Designing a nanobody against Mesorhizobium Msr8528

The target was the Msr8528 protein from Mesorhizobium: METIMKAIVTKSFIGRRDDRAESETFAVGSEIDGELAESAVNQKNAEFAGKKQGGKGRKSDLSKLSRPDLEKLAAEQEIDVPEAATDADIVALLEAGK

The starting binder was a 122-residue nanobody: QVQLVESGGGVVQAGGSLRLSCAASGSTSDIFIMAWYRQAPGNVRRLVAAINSRNGNANYEDSVRGRFTISRDNAENTVSLQMNSLKPEDTAIYYCNVQERNRPLGRGESSWGQGTQVTVSS

Modelled complex:
Amino acid sequence: METIMKAIVTKSFIGRRDDRAESETFAVGSEIDGELAESAVNQKNAEFAGKKQGGKGRKSDLSKLSRPDLEKLAAEQEIDVPEAATDADIVALLEAGK
Amino acid sequence: QVQLVESGGGVVQAGGSLRLSCAASGSTSDIFIMAWYRQAPGNVRRLVAAINSRNGNANYEDSVRGRFTISRDNAENTVSLQMNSLKPEDTAIYYCNVQERNRPLGRGESSWGQGTQVTVSS
Repeated sequence: METIMKAIVTKSFIGRRDDRAESETFAVGSEIDGELAESAVNQKNAEFAGKKQGGKGRKSDLSKLSRPDLEKLAAEQEIDVPEAATDADIVALLEAGK
Repeated sequence: QVQLVESGGGVVQAGGSLRLSCAASGSTSDIFIMAWYRQAPGNVRRLVAAINSRNGNANYEDSVRGRFTISRDNAENTVSLQMNSLKPEDTAIYYCNVQERNRPLGRGESSWGQGTQVTVSS
């Protein structure tokens, strides 16, 4: 599987996309990828963005669990569940811990 | 023990952007989840976004999806939250949280920052 590295710009910089002659200003908060992203992160002008897990309810097996079952899974995975966490919060933590 | 220091909070007009950062220090090798939570006045602390420190998988609360991006710099043990298209509803104290693994059996443990205020004015 091809790895596409994405990053979020943290300090505005002027740079060039790999095979372009034109320089561009990349503003803070912009998303960049490829070799530009790796270079920007190495120069401390960007940080690698978290990869998004599916946008639909395919991870929904966890979302169907009862609160006690979610808490049991969190304990088994050594995830500390904040006192006021909702079921959705626990699901998000479990999915991140995969 | 992990210590967390948040920064980047402040006052911004609706539609604006802010970037929060959280630096983790101390015994950081066991961190496996880094997250941002927020607590509005009179409400409970709720998860905003979480990121797996090993593989980079991220999850977001529905109301921020597409507007907020969690990111990390493992070399610096820093997790950040880029907040775009801010709304007054995003006003809250934002807390950094890390989850550690390889602790004594049977018990999860996490560390919290002090919180940083984000105020979005209309």

The site took in the target's helical residues Asp89, Ala92, Leu93 and Glu95 to Gly97, an acidic loop around Glu78, Ile79 and Asp80, and the stretch from Glu47 to Gln53. Numbering is sequential along each chain, with no antibody scheme. All structures and binding outcomes here were computed, not measured.

1. The first candidate put arginine in place of Asn57 and methionine in place of Asn59, both in CDR2, and it was predicted to bind more favorably than the start. The starting nanobody had no reliable placement on the target. Now Arg57 made a salt bridge to target Glu95 and hydrogen-bonded to its backbone, while Met59 lay against target Ala92, Glu95 and Ala96. A cation beside a flexible hydrophobic side chain plausibly suited this helix, where an acid adjoined small alanines. This became the incumbent.

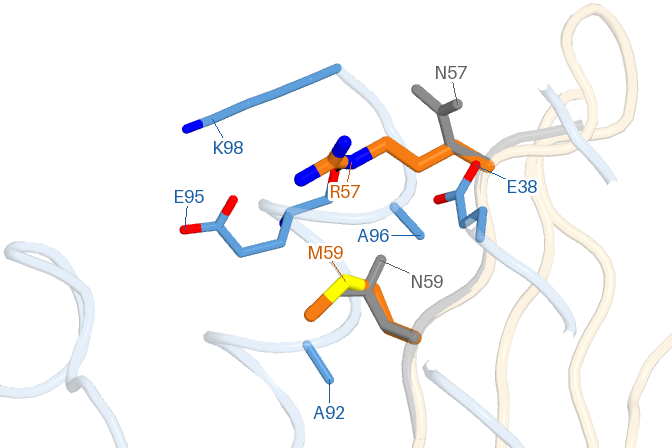
Arg57 and Met59 near target Ala92, Glu95 and Ala96, with old side chains gray, new ones orange and target residues blue. Here and below, any dashes link polar atoms that lie close in one sampled model; some don't hold up in repeat predictions, and the text doesn't count them.

2. Scoring tyrosine in place of Phe32 (CDR1) and leucine in place of Gln99 (CDR3) suggested much poorer binding. Both original residues had rested on target Ile79, and Gln99 had hydrogen-bonded to the backbone of target Asp80. Leucine's side chain could not make that bond, which may be partly why the candidate could not be placed with confidence.

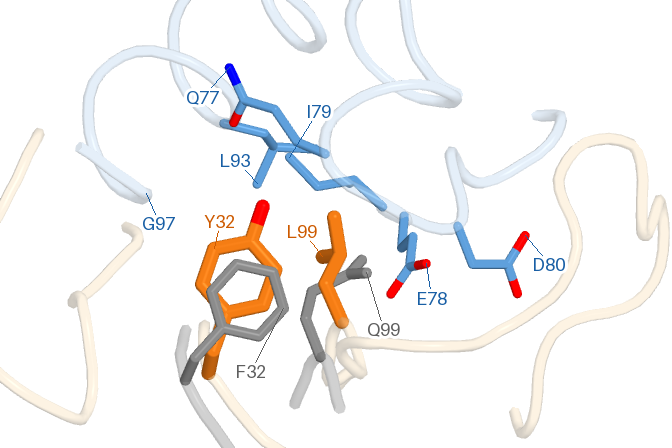
The Leu99 and Tyr32 edits, with target Glu78, Ile79 and Asp80.

3. With phenylalanine in place of Ile33 in CDR1, and valine in place of Glu100 and arginine in place of Glu109 in CDR3, predicted binding weakened. Ile33 had fitted against target Ile79, Leu93 and Gly97, whereas the glutamates only grazed the acidic loop. No dependable pose emerged, perhaps because the ring was too bulky for that spot.

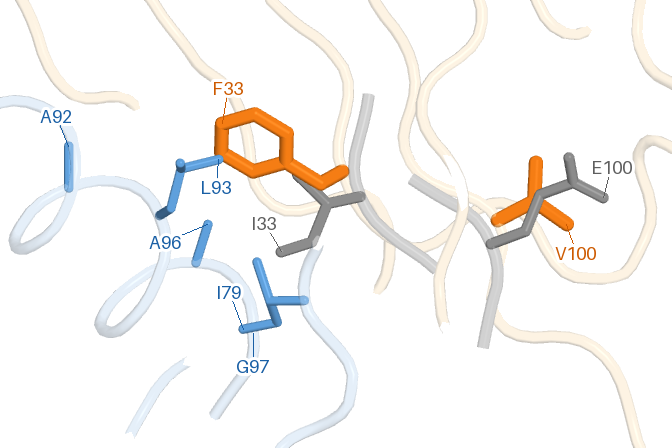
The Phe33 and Val100 edits, with target Ile79, Leu93 and Gly97.

4. Lysine in place of Asn102 and histidine in place of Arg107, both in CDR3, were predicted to be about neutral for binding. Position 102 lost its backbone hydrogen bond to target Glu78, which position 107 still only brushed. New contacts elsewhere, with target Thr10, Lys51 and Gln53, may have compensated. The incumbent stayed.

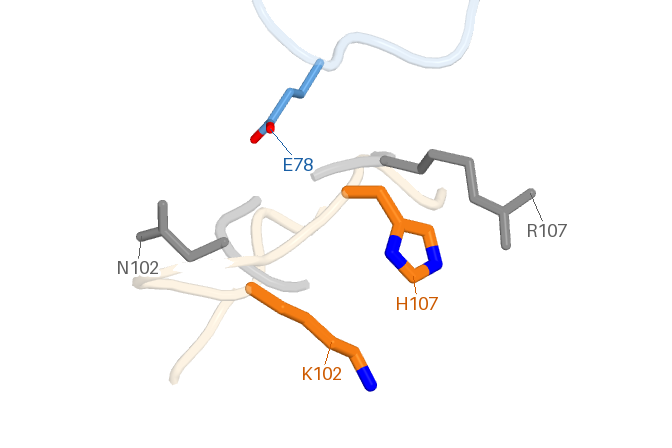
The Lys102 and His107 edits, with target Glu78.

5. The short version for leucine in place of Ile33 and valine in place of Ala50 (CDR2): better predicted binding. Ala50 had scarcely reached target Leu93 and Ala96, and valine packed against both, probably filling spare room. Leu33 kept target Ile79 and traded Leu93 and Gly97 for Ala96. The binder's Phe32 and Leu47 also gained packing, although its Asn102 lost a hydrogen bond. Both edits were carried forward.

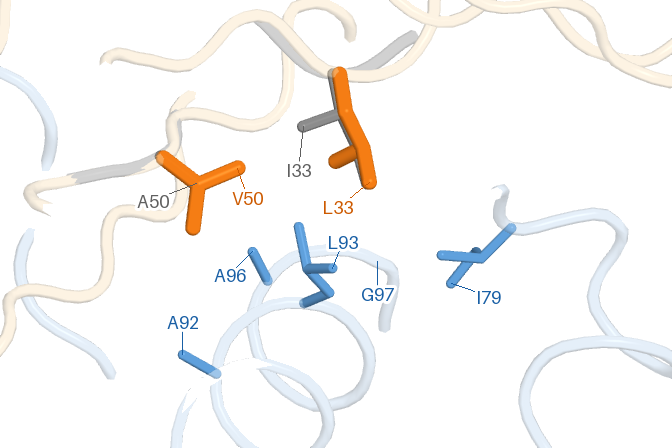
The Leu33 and Val50 edits, with target Ile79, Leu93 and Ala96.

6. With arginine in place of both Phe32 and Gly106 (CDR3), the candidate was predicted to bind less favorably than the incumbent. Arg32 stayed on target Ile79 and hydrogen-bonded to the backbone of Gln77, while Arg106 found no lasting partner. The pose shifted, and the binder's Leu47 and Arg101 lost their contacts with target Leu93 and Gln77, possibly outweighing the gains.

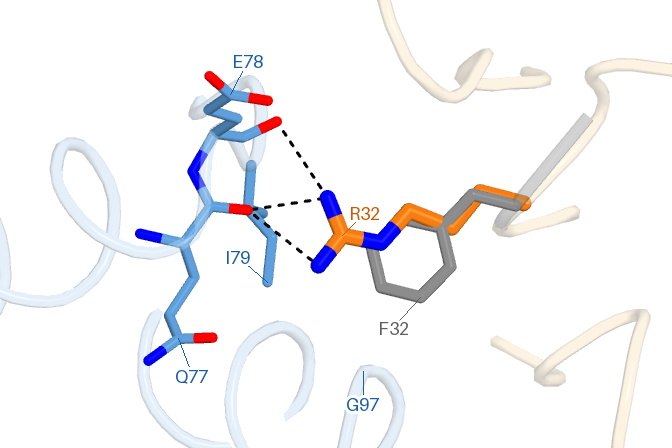
The Arg32 edit, with target Gln77, Glu78 and Ile79.

7. Modelling alanine in place of Val50 and asparagine in place of both Arg57 and Met59 suggested much poorer binding. These reversions thinned the helix contact: Ala50 hardly met target Leu93 and Ala96, and Asn59 lost Ala96. Asn57 touched target Ala96 but missed Gln53 and Lys98, which arginine had reached in this incumbent. The shorter side chains apparently covered too little surface.

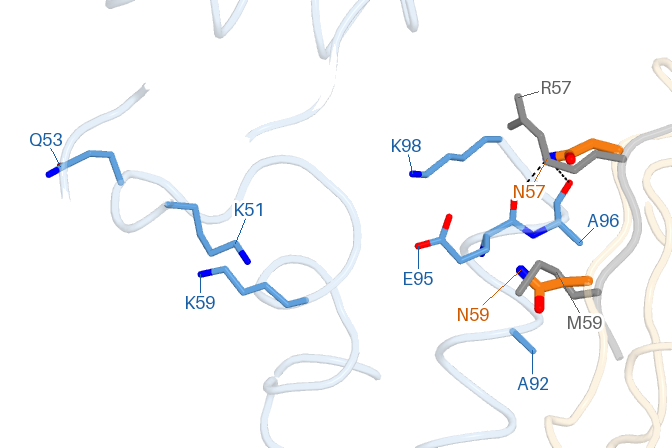
The Asn57 and Asn59 edits, with target Gln53, Ala92, Glu95 and Ala96.

8. With arginine in place of Phe32, threonine in place of Ala58 (CDR2) and tryptophan in place of Glu100, predicted binding grew stronger. Arg32 exchanged phenylalanine's packing for hydrogen bonds to the backbone of target Gln77 and Glu78. Neither Thr58 nor Trp100 held a steady contact, though Ala58 had met target Gly50 and Lys51. In a shifted pose, the binder's Arg101 formed a salt bridge with target Glu78, and its Gly108 and Ser110 hydrogen-bonded to the same loop. All three edits were kept. Since Arg32 had also appeared in the poorer sixth candidate, its value probably depended on context.

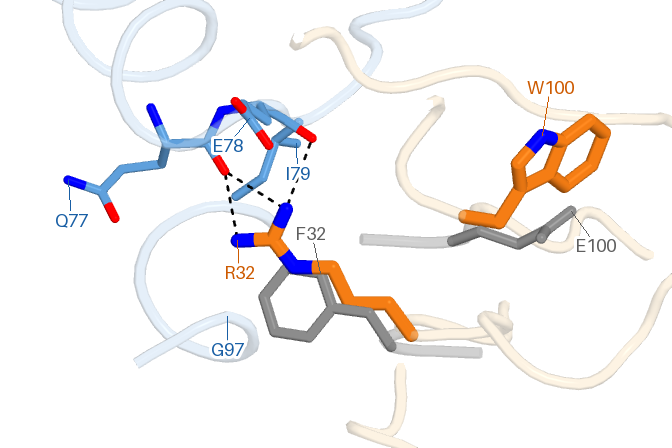
The Arg32 and Trp100 edits, with target Gln77, Glu78 and Ile79.

9. Serine in place of Arg57, tyrosine in place of Gln99 and histidine in place of Gly106 were together predicted to be strongly unfavorable. Arg57 had been salt-bridged to target Glu95, and Gln99 bonded to the backbone of target Asp80, while Gly106 was marginal. Disturbing the helix and loop contacts at once may explain why no convincing pose remained.

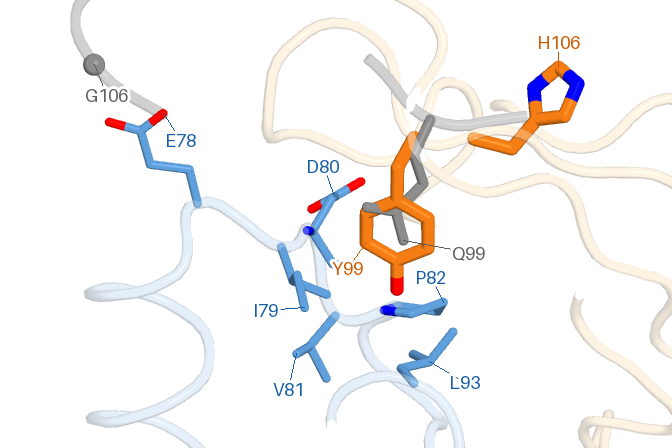
The Tyr99 and His106 edits, with target Glu78, Ile79 and Asp80.

10. For glycine in place of Asp30 (CDR1), alanine in place of Pro104 (CDR3) and arginine in place of Gly106, the prediction was better binding. The contacts did not explain it. Positions 30 and 104 had no stable partner before or after, Arg106 merely skimmed target Glu78, and a shift in pose cost some contacts with target Ile79 and Asp80. A more positive charge near the acidic loop might have helped. This became the incumbent.

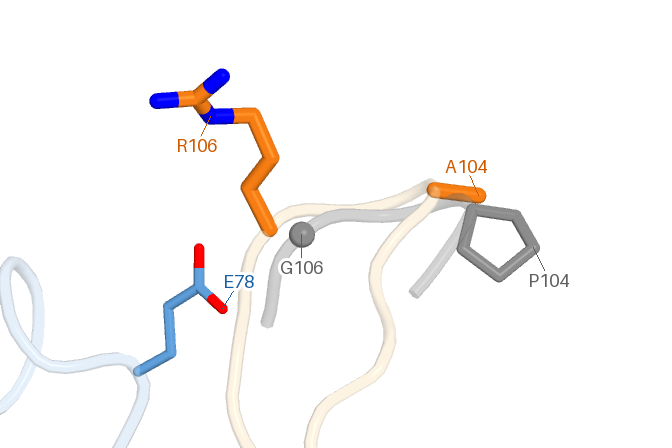
The Arg106 and Ala104 edits, with target Glu78.

11. With glutamine in place of Arg32, alanine in place of Val50 and valine in place of Asn52 (CDR2), the candidate was computed to bind far less favorably, and its placement was uncertain. Arg32 had bonded to the backbone of target Gln77 and Glu78, Val50 had covered target Leu93 and Ala96, and Asn52 had bonded to that alanine's backbone. Less bulk at 50 and no polar group at 52 could both have hurt.

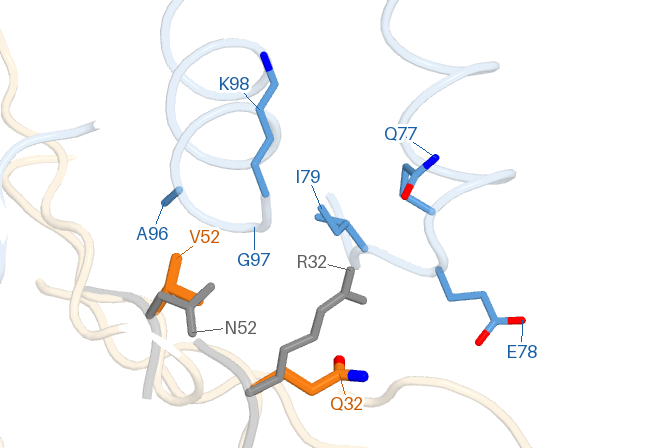
The Gln32 and Val52 edits, with target Gln77, Glu78 and Ala96.

12. Scoring leucine in place of Val50, glutamate in place of Gly56 (CDR2) and alanine in place of Ser110 (CDR3) suggested poorer binding. Leu50 extended its packing to target Ala92, but the pose moved. Glu56 lost glycine's backbone pairing with target Lys51, and Ala110, lacking a hydroxyl, lost the hydrogen bond to target Asp80. Extra packing seemingly did not repay those bonds.

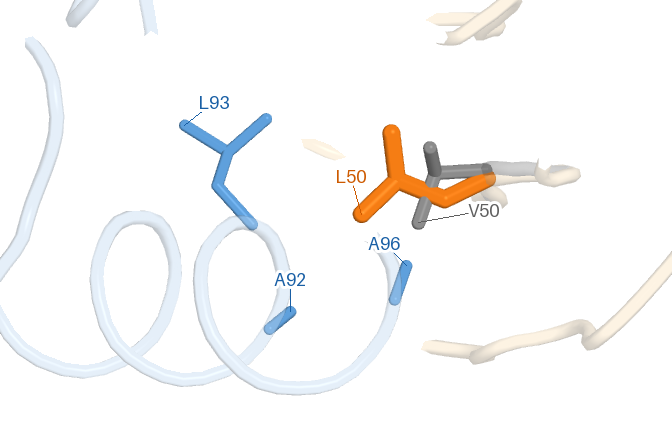
The Leu50 edit, with target Ala92, Leu93 and Ala96.

13. With arginine in place of Met59 and tyrosine in place of Glu109, computed binding strength fell. Arg59 retained methionine's packing partners and even added a salt bridge to target Glu95, while position 109 remained at the fringe of target Asp80. The pose shifted and the binder's Arg32 came off target Ile79, but the contacts gave no clear explanation.

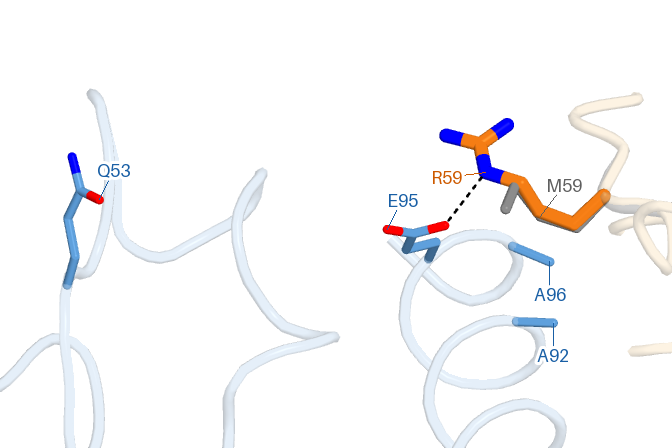
The Arg59 edit, with target Ala92, Glu95 and Ala96.

14. Tyrosine in place of Arg32, aspartate in place of Asn52 and tyrosine in place of Asn55 (CDR2) were computed to be highly unfavorable. Each gave up a hydrogen bond to the target backbone, at Gln77, Ala96 and Lys98 respectively, although Tyr32 still held target Glu78 and Ile79. Aspartate lacks asparagine's donor group, so it was probably a poor partner for a carbonyl at the helix end.

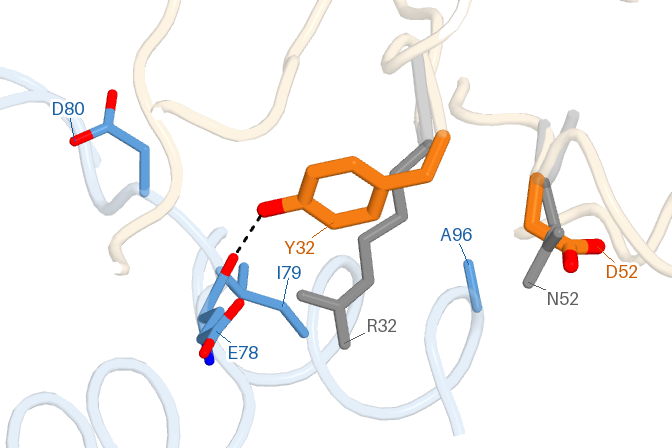
The Tyr32 and Asp52 edits, with target Glu78, Ile79 and Ala96.

15. The short version for tyrosine in place of Arg57 and asparagine in place of Arg101 (CDR3): much worse predicted binding. Tyr57 left target Ala96 for Lys51 and Gln53. Target Glu78 lost both its salt bridge to position 101 and its backbone bond to the binder's Gly108. New contacts, including a salt bridge from binder Arg46 to target Asp89, apparently could not compensate.

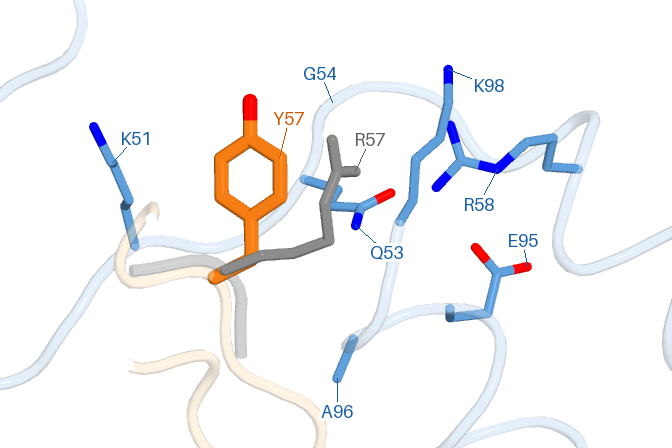
The Tyr57 edit, with target Lys51, Gln53 and Ala96.

16. With glutamine in place of Arg32, glycine in place of Arg57 and asparagine in place of Met59, simulated binding was far less favorable than the incumbent's. Gln32 kept the bond to target Glu78 but lost Gln77 and Ile79, and Gly57 made no persistent contact. Asn59 retained target Ala92 and hydrogen-bonded to Glu95 but no longer covered Ala96. Again, shorter side chains seemed to leave the helix poorly packed.

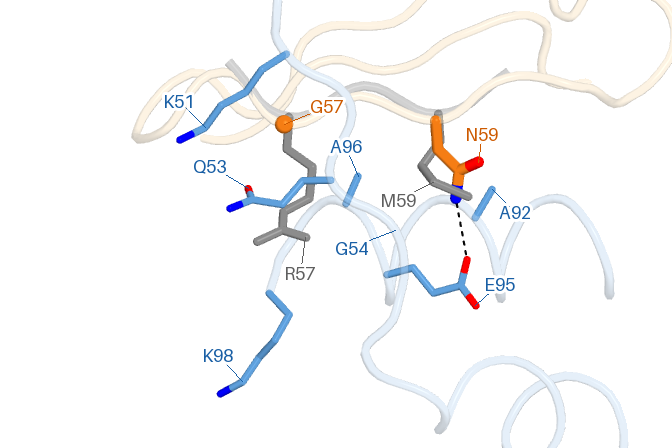
The Asn59 and Gly57 edits, with target Ala92, Glu95 and Ala96.

The best design was candidate 10, with a confidently modelled interface and far better predicted binding than the start: QVQLVESGGGVVQAGGSLRLSCAASGSTSGIRLMAWYRQAPGNVRRLVAVINSRNGRTMYEDSVRGRFTISRDNAENTVSLQMNSLKPEDTAIYYCNVQWRNRALRRGESSWGQGTQVTVSS

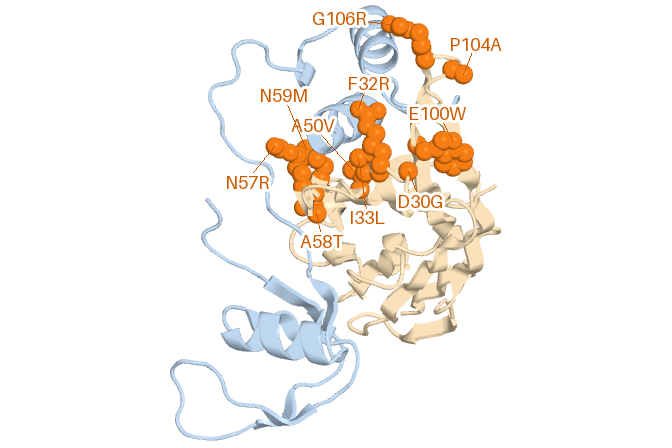
The final complex, with the target pale blue, the binder pale orange and side chains that differ from the start as orange spheres.

On the target helix, the predictions favored aliphatic side chains of moderate size over Ala92, Leu93 and Ala96, supplied by the binder's Leu33, Val50 and Met59, with a long arginine at 57. Around that patch they favored hydrogen bonds to the target backbone, from the binder's Asn52 and Asn55 at the helix end, and from its Gly56 and, in the final model, Thr58 to target Lys51. Along the acidic loop they favored cations and hydrogen-bond donors: the binder's Arg32, Arg101, Gln99 and Ser110, helped by the backbone of Gly108. The unedited framework also took part, with Tyr37 and Trp112 on target Pro82 and Arg19 paired with target Glu47.

The predictions went against candidates that shortened binder positions 50, 57 or 59, introduced aromatic rings at 33, 55, 57 or 99, or gave up those backbone bonds, and an extra salt bridge was no guarantee of improvement. Because every candidate combined edits, these preferences for individual positions remained inferences.